# An antibody Fv against a Chloroflexota ester cyclase

The target is an ester cyclase from Chloroflexota, possibly one domain of a larger protein. The binding site spans several helices, neighboring strands and a long loop.

Target sequence: MSTEDNKTLVRRWYEDFNQRNLTIVDELFTPDYVYHNPPTTLHGREEFKQFLSLYLTAFPDARFTVEGELAEGDLVASRSTLGGTHQGEFMGIPPTGKPVTVTGIAIDRIVDGKFVEGWLNFDALGMLQQLGVLPAPE

Starting antibody Fv: VH: EVQLVQSGAEVKKPGASVKVSCKASGYTFTARYMHWVRQAPGQGLEWIGGISPYFGFAVYRRKFQGRVTMTADTSTSTVYMELSSLRSEDTAVYYCARNHGYRGGGVWGQGTLVTVSS VL: DVQVTQSPSSLSASVGDRVTITCRSSQSAKYIFGFDVLSWYLHKPGKAPQLLIYEASKRASGVPDRFSGSGSGTDFTLTISSLQPEDFATYYCMQRRLFSLTFGQGTKVEIK

Predicted complex (target, then binder):
């Protein structure tokens, strides 16, 4: 597949996530998919689905805006902004009702039209500050 | 005030099924996960599984996979745990619990004694 | 799968003693935000378990300051600085990974 085909696939992932069409995970992610979100690594597509369910319970209105994409070989890098409202439990944090907006960069490895490995780094400190869990800089 | 109220005690024969209910009040039901934990006589606490009431997504401990089903009814704010193919070893007090472990106090139901005897 | 082991399985102590219980996990308890998702519970027969410590070291609301938690990563400790008559119970550590909860086998604290 071309780098343009891989970028198109990654944009489809974000569009389907935003529409809550999560059946794409069973369609386009390999069973042994690996997802790196330091310090956490998820092993297998089923664990990744658990993670998505935890996140979407916490932020039922979560939405990605893709700000830019680069592709080389079997890798696609995406810069994005994630917005949502903290209306449910997030990994033990009780709902705060607060809006969050954080940026992140993801790298996805695409092999034969399927997601095989992913990496995410995002502004976790900024999220915790916006939720009121940690103090914000003045 | 947050409360979790469970259905009453059950006596079952081996091979039967039991369905325990847990009615939640005092918080937004879909905003929190619900877990089921049991304690058999003389044993420690054992996690059975958990459910997201918003999605109906459940994860079960491997040893129970295939004979436990958890469901949620958002219209009644109630979670159900059904355990099938009961054995005498399934005799235990079954608890529903919210907010396990991470940030904040857990809220537990009062427990439901399930007795499996021939 | 996460495995959690407590030590000791039981202990006997007198009122006023300092009691220490350890908990070791097969996987780091650190999670997406770097917090240790490790809790300690007190359980008495006929009652629901009671949360004592969350995030390895933070006391839950209403828990006396004689209870403290410490440790990070895979090794954790619950300390009762001065044991009281109401503290005899079984104590559990519990680690969360995503949805999954893993309890240690428990430590029964008996008063001599």

The structures, and whether each mutation helps or hurts binding, come from computation and have no experimental confirmation. Residues are numbered sequentially along each chain, and each design is compared with the parent sequence, the best one so far.

## The heavy-chain loops

Problem: What does heavy-chain p.Thr30Gln do in CDR-H1?

Solution: Predicted affinity falls sharply. Thr30 only grazes target Thr57, and the mutant cannot be placed reliably, so the contacts leave this loss unexplained.

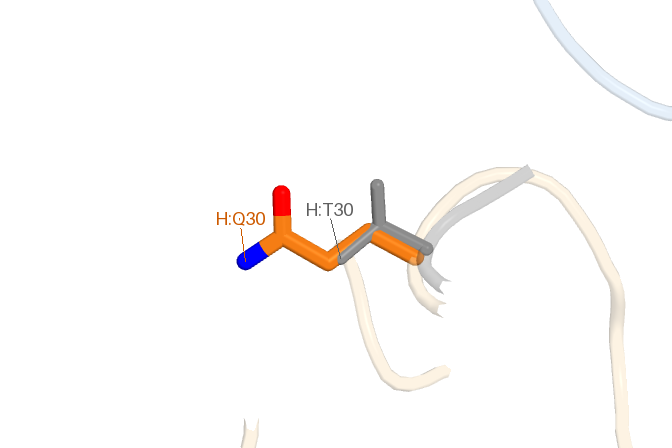
Heavy-chain p.Thr30Gln is overlaid on the parent pose, with the old side chain gray and the new orange; target residues, blue in close-ups, are too distant to appear. The close-ups each come from a single predicted structure, whose polar contacts are dashed; some don't hold up in repeat predictions, and the text doesn't count them.

Problem: Can lysine replace arginine in CDR-H1, as heavy-chain p.Arg32Lys?

Solution: The calculation strongly disfavors it. Arg32 rests against target Glu89 and Pro94 in the long loop, whereas the lysine design has no dependable pose. Positive charge alone is apparently not enough.

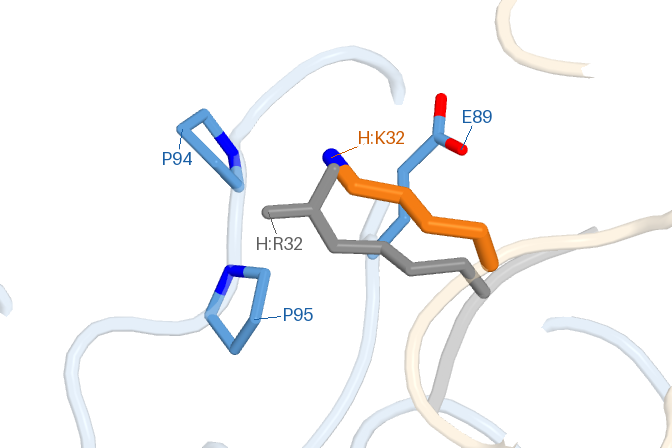
Heavy-chain p.Arg32Lys is shown with target Glu89, Pro94 and Pro95.

Problem: What about an aromatic ring there, with heavy-chain p.Arg32Tyr?

Solution: This design is predicted to bind better and becomes the parent sequence. Tyr32 keeps the contact with target Glu89 and trades Pro94 for Pro95, although some packing on target Ser53 and Leu54 is lost elsewhere. Arginine and tyrosine both have flat groups that lysine lacks, which may suit this proline-lined surface.

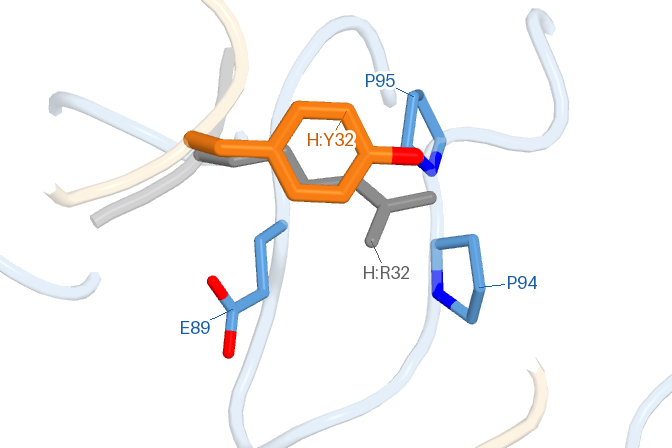
Heavy-chain p.Arg32Tyr appears beside target Glu89, Pro94 and Pro95.

Problem: How does removing a hydroxyl next door, with heavy-chain p.Tyr33Phe, turn out?

Solution: Predicted affinity falls. Tyr33 hydrogen-bonds to the backbone of target Leu54 and lies against Leu54 and Thr57. Phenylalanine cannot make that bond and meets target Gly92 in a different pose. A wholly nonpolar ring may fit poorly here.

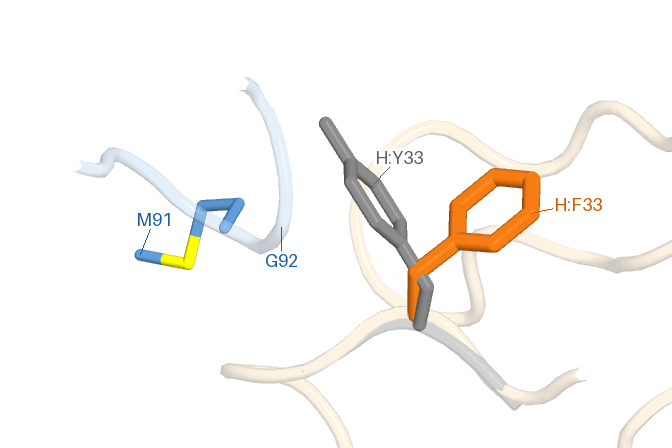
Heavy-chain p.Tyr33Phe is shown in the new pose with target Met91 and Gly92.

Problem: Does the same swap matter in CDR-H3, as heavy-chain p.Tyr102Phe?

Solution: Predicted affinity is about the same, so Tyr102 stays. Tyrosine touches target Gly92, Ile93 and Pro94, while phenylalanine keeps only Gly92. Light-chain Phe99 regains target Leu54, perhaps compensating.

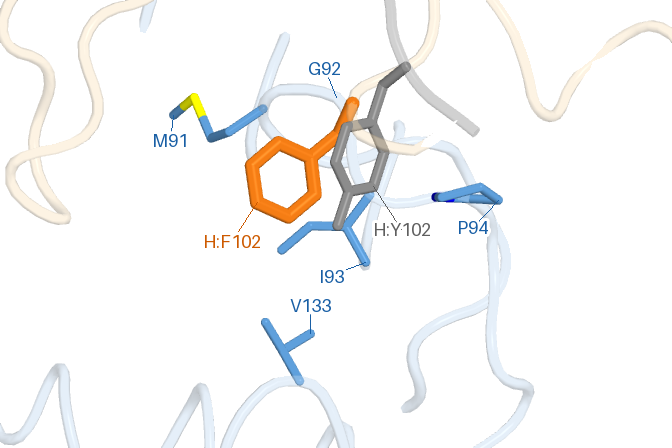
Heavy-chain p.Tyr102Phe appears with target Met91 through Pro94 and Val133.

Problem: What follows from removing the adjacent charge with heavy-chain p.Arg103Met?

Solution: The calculation has no clear preference, and the parent sequence stands. Arg103 merely brushes target Pro94 and Val133, and methionine finds no lasting partner, suggesting that little is at stake.

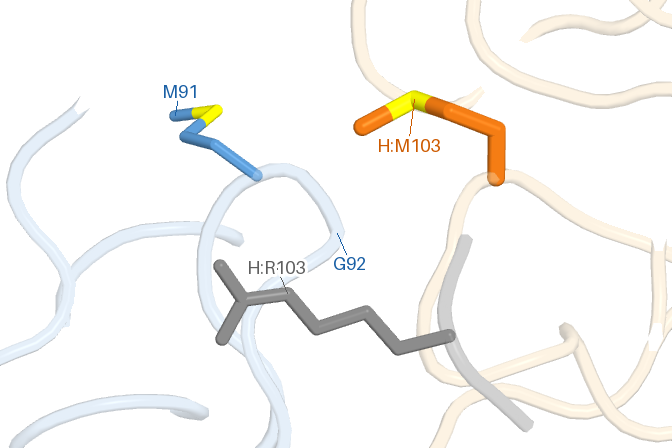
Heavy-chain p.Arg103Met is shown in the new pose with target Met91 and Gly92.

Problem: How does a larger residue fare in CDR-H2, with heavy-chain p.Ser52Tyr?

Solution: It is predicted to bind worse. Ser52 hydrogen-bonds to target Thr57; tyrosine instead bonds to the backbone of target Gln50 and presses on Ser53 and Leu54. Contacts with the long loop grow, but heavy-chain Tyr33 loses its bond to target Leu54, and packing on target Pro60 and Gln50 is lost elsewhere. The ring probably displaces its neighbors.

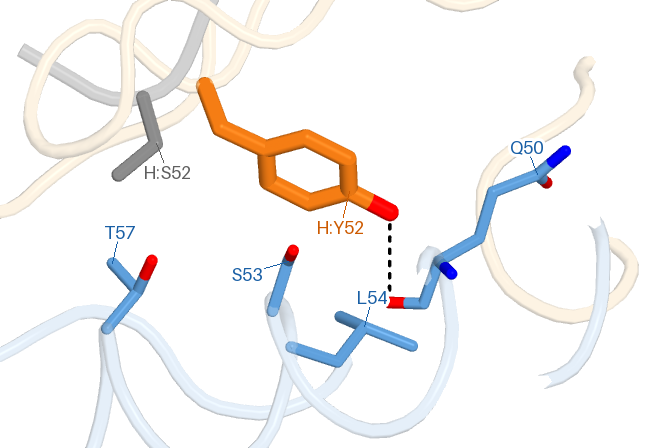
Heavy-chain p.Ser52Tyr appears with target Gln50, Ser53, Leu54 and Thr57.

## The light-chain loops

Problem: What is the effect of light-chain p.Arg97His in CDR-L3?

Solution: Predicted affinity holds roughly level, and Arg97 is retained. Arginine forms a salt bridge with target Glu47 and a hydrogen bond to the Thr41 backbone. Histidine hydrogen-bonds to Glu47 alone, but added packing elsewhere on target Met91 and Leu54 may make up the difference.

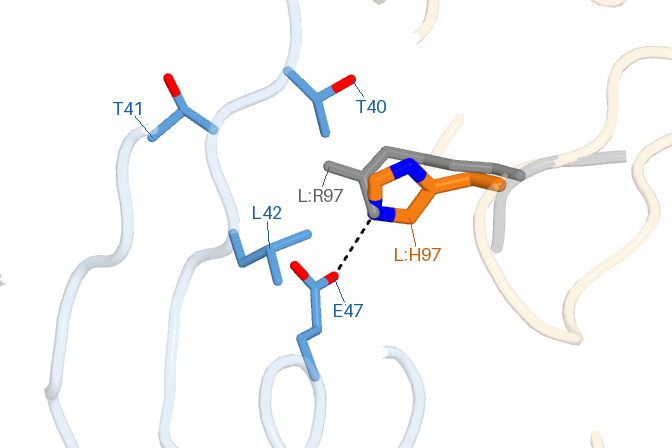
Light-chain p.Arg97His is shown with target Thr40, Thr41, Leu42 and Glu47.

Problem: What happens when light-chain p.Phe33Ser puts a small polar residue in CDR-L1?

Solution: The mutation is disfavored by the calculation. Phe33 sits in a hydrophobic patch formed by target Phe90, Phe122, Ala124 and Leu128. Serine is probably too small and polar to cover it, and only skims target Pro95 in a changed pose.

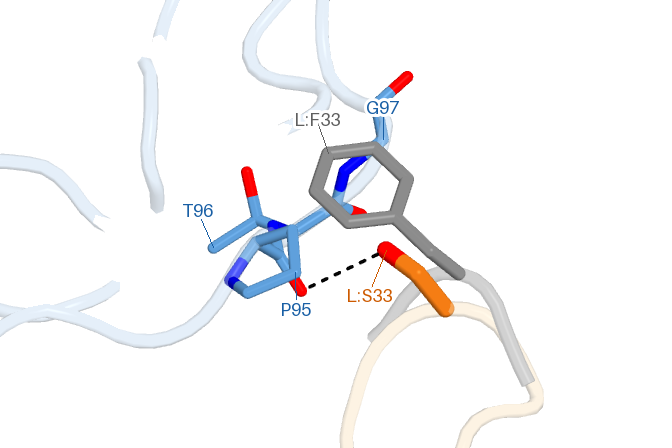
Light-chain p.Phe33Ser appears in the new pose with target Pro95, Thr96 and Gly97.

Problem: And removing a nearby side chain altogether, with light-chain p.Tyr31Gly?

Solution: Predicted affinity rises, and Gly31 joins heavy-chain Tyr32 in the parent sequence. Tyr31 leans on target Thr40 and Met91, while glycine scarcely reaches Pro39 and Thr40. Light-chain Phe99 picks up target Leu54, and heavy-chain Tyr33 exchanges its bond to Leu54 for one from its own backbone to target Glu89. The benefit may be indirect, with less bulk letting the interface resettle.

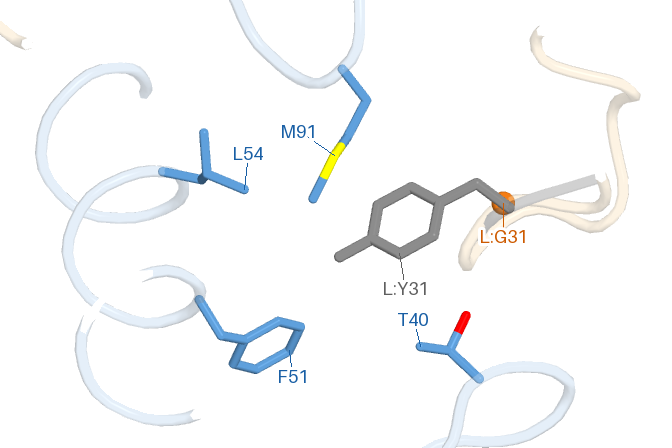
Light-chain p.Tyr31Gly is shown with target Thr40, Phe51, Leu54 and Met91.

Problem: What does adding a hydroxyl through light-chain p.Phe33Tyr do?

Solution: The design is predicted to bind far worse. In this parent sequence, Phe33 nestles among target Phe90, Ala124, Met127 and Leu128. Tyrosine lands elsewhere in a different pose, bonding to the backbone of target His86 and touching Gln87 and Pro95. Burying a hydroxyl in the hydrophobic patch is plausibly too costly.

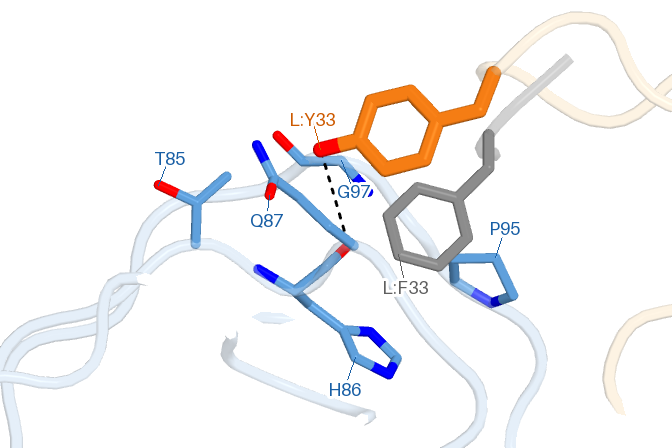
Light-chain p.Phe33Tyr appears in the new pose near target His86, Gln87 and Pro95.

## Around the target's long loop and helices

Problem: How does heavy-chain p.Ala31Ile, a branched residue in CDR-H1, perform?

Solution: Predicted affinity falls steeply. Ala31 makes a backbone-to-backbone hydrogen bond with target Glu89. Isoleucine might obstruct that close approach, though without a trustworthy pose this remains a guess.

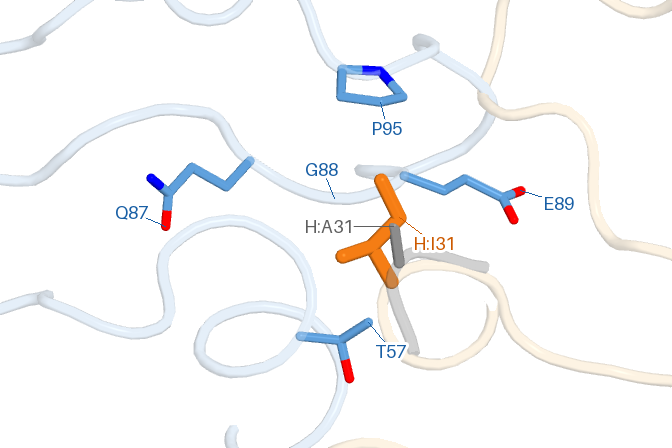
Heavy-chain p.Ala31Ile is overlaid on the parent pose near target Thr57, Gln87, Gly88 and Glu89.

Problem: What comes of trimming a CDR-H2 side chain with heavy-chain p.Ser52Ala?

Solution: It is predicted to bind about equally well, so Ser52 remains. Alanine gives up the hydrogen bond to target Thr57 and hardly touches it. Elsewhere, a backbone bond from light-chain Phe99 to target Gln50 appears as one from heavy-chain Tyr33 to target Glu89 disappears. Given the tyrosine result, small size seems more important than serine's hydroxyl.

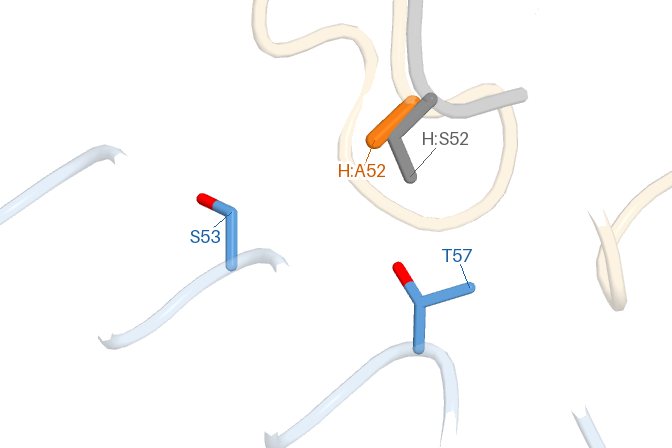
Heavy-chain p.Ser52Ala is shown with target Ser53 and Thr57.

Problem: Can a flexible hydrophobic residue replace a ring, as in light-chain p.Phe33Met?

Solution: The calculation disfavors the swap. Methionine keeps target Phe90, Met127 and Leu128 but loses Ala124, while heavy-chain Tyr33 shifts a hydrogen bond from target Glu89 back to Leu54. A rigid ring likely fills the patch more completely.

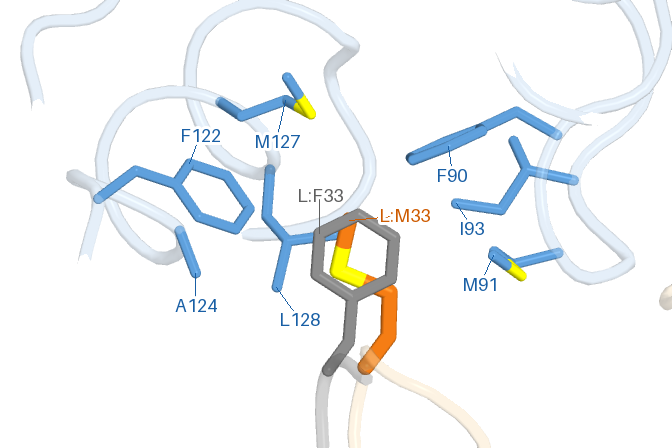
Light-chain p.Phe33Met appears among target Phe90, Phe122, Ala124, Met127 and Leu128.

Problem: What does a smaller polar residue do in CDR-H1, with heavy-chain p.Tyr33Asn?

Solution: It is favored by the calculation and carried forward. Tyr33 contacts target Leu54, Thr57 and Glu89 and hydrogen-bonds with Glu89, whereas asparagine only grazes Leu54 and Thr57. Heavy-chain Ser52 and Phe57 also lose their contacts with target Thr57 and Ser53. However, light-chain Ile32, Phe33 and Leu98 gain packing on target Phe122, Met91 and Phe51, respectively. Unlike phenylalanine, a compact polar residue may let the light chain seat more closely.

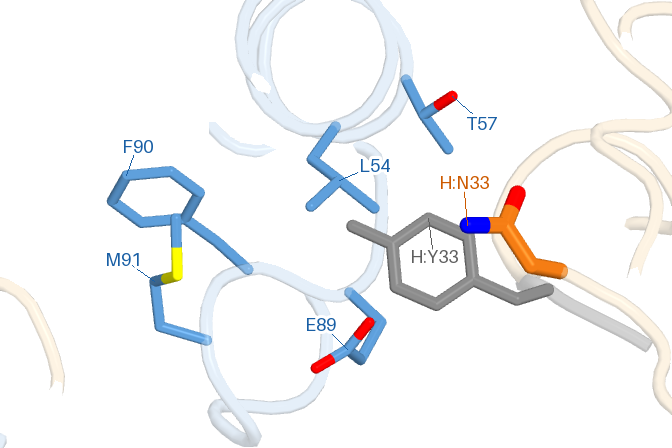
Heavy-chain p.Tyr33Asn is shown with target Leu54, Thr57 and Glu89 through Met91.

## The whole interface

The best design combines heavy-chain p.Arg32Tyr and p.Tyr33Asn with light-chain p.Tyr31Gly. Its interface is confidently modelled, and it is predicted to bind far better than the start.

Final sequence: VH: EVQLVQSGAEVKKPGASVKVSCKASGYTFTAYNMHWVRQAPGQGLEWIGGISPYFGFAVYRRKFQGRVTMTADTSTSTVYMELSSLRSEDTAVYYCARNHGYRGGGVWGQGTLVTVSS VL: DVQVTQSPSSLSASVGDRVTITCRSSQSAKGIFGFDVLSWYLHKPGKAPQLLIYEASKRASGVPDRFSGSGSGTDFTLTISSLQPEDFATYYCMQRRLFSLTFGQGTKVEIK

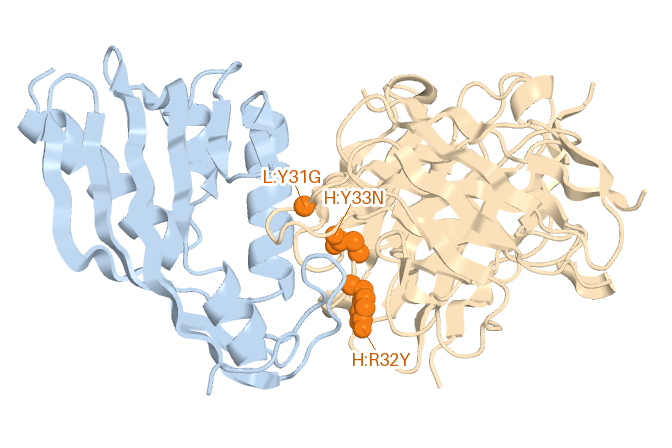
The final complex shows the target in pale blue, the binder in pale orange and the changed side chains as orange spheres.

The predictions favor a hydrophobic anchor on the light chain. Its Ile32 and Phe33 cover the patch around target Phe90 and Phe122, with phenylalanine preferred at 33 over serine, methionine and especially tyrosine. Light-chain Leu98 and Phe99 cover the helix around target Leu54. Light-chain Arg96 and Arg97 pair with target Glu89 and Glu47, though histidine serves about as well at 97.

On the heavy chain, the predictions favor Ala31 for its backbone approach to target Glu89, tyrosine at 32 against the long loop, and a small residue at 52. Positions 102 and 103 tolerate the swaps tried. Asparagine at heavy-chain 33 and glycine at light-chain 31 outrank tyrosine despite touching less of the target. The heavy-chain choices to avoid, by these calculations, are glutamine at 30, isoleucine at 31, lysine at 32, phenylalanine at 33 and tyrosine at 52.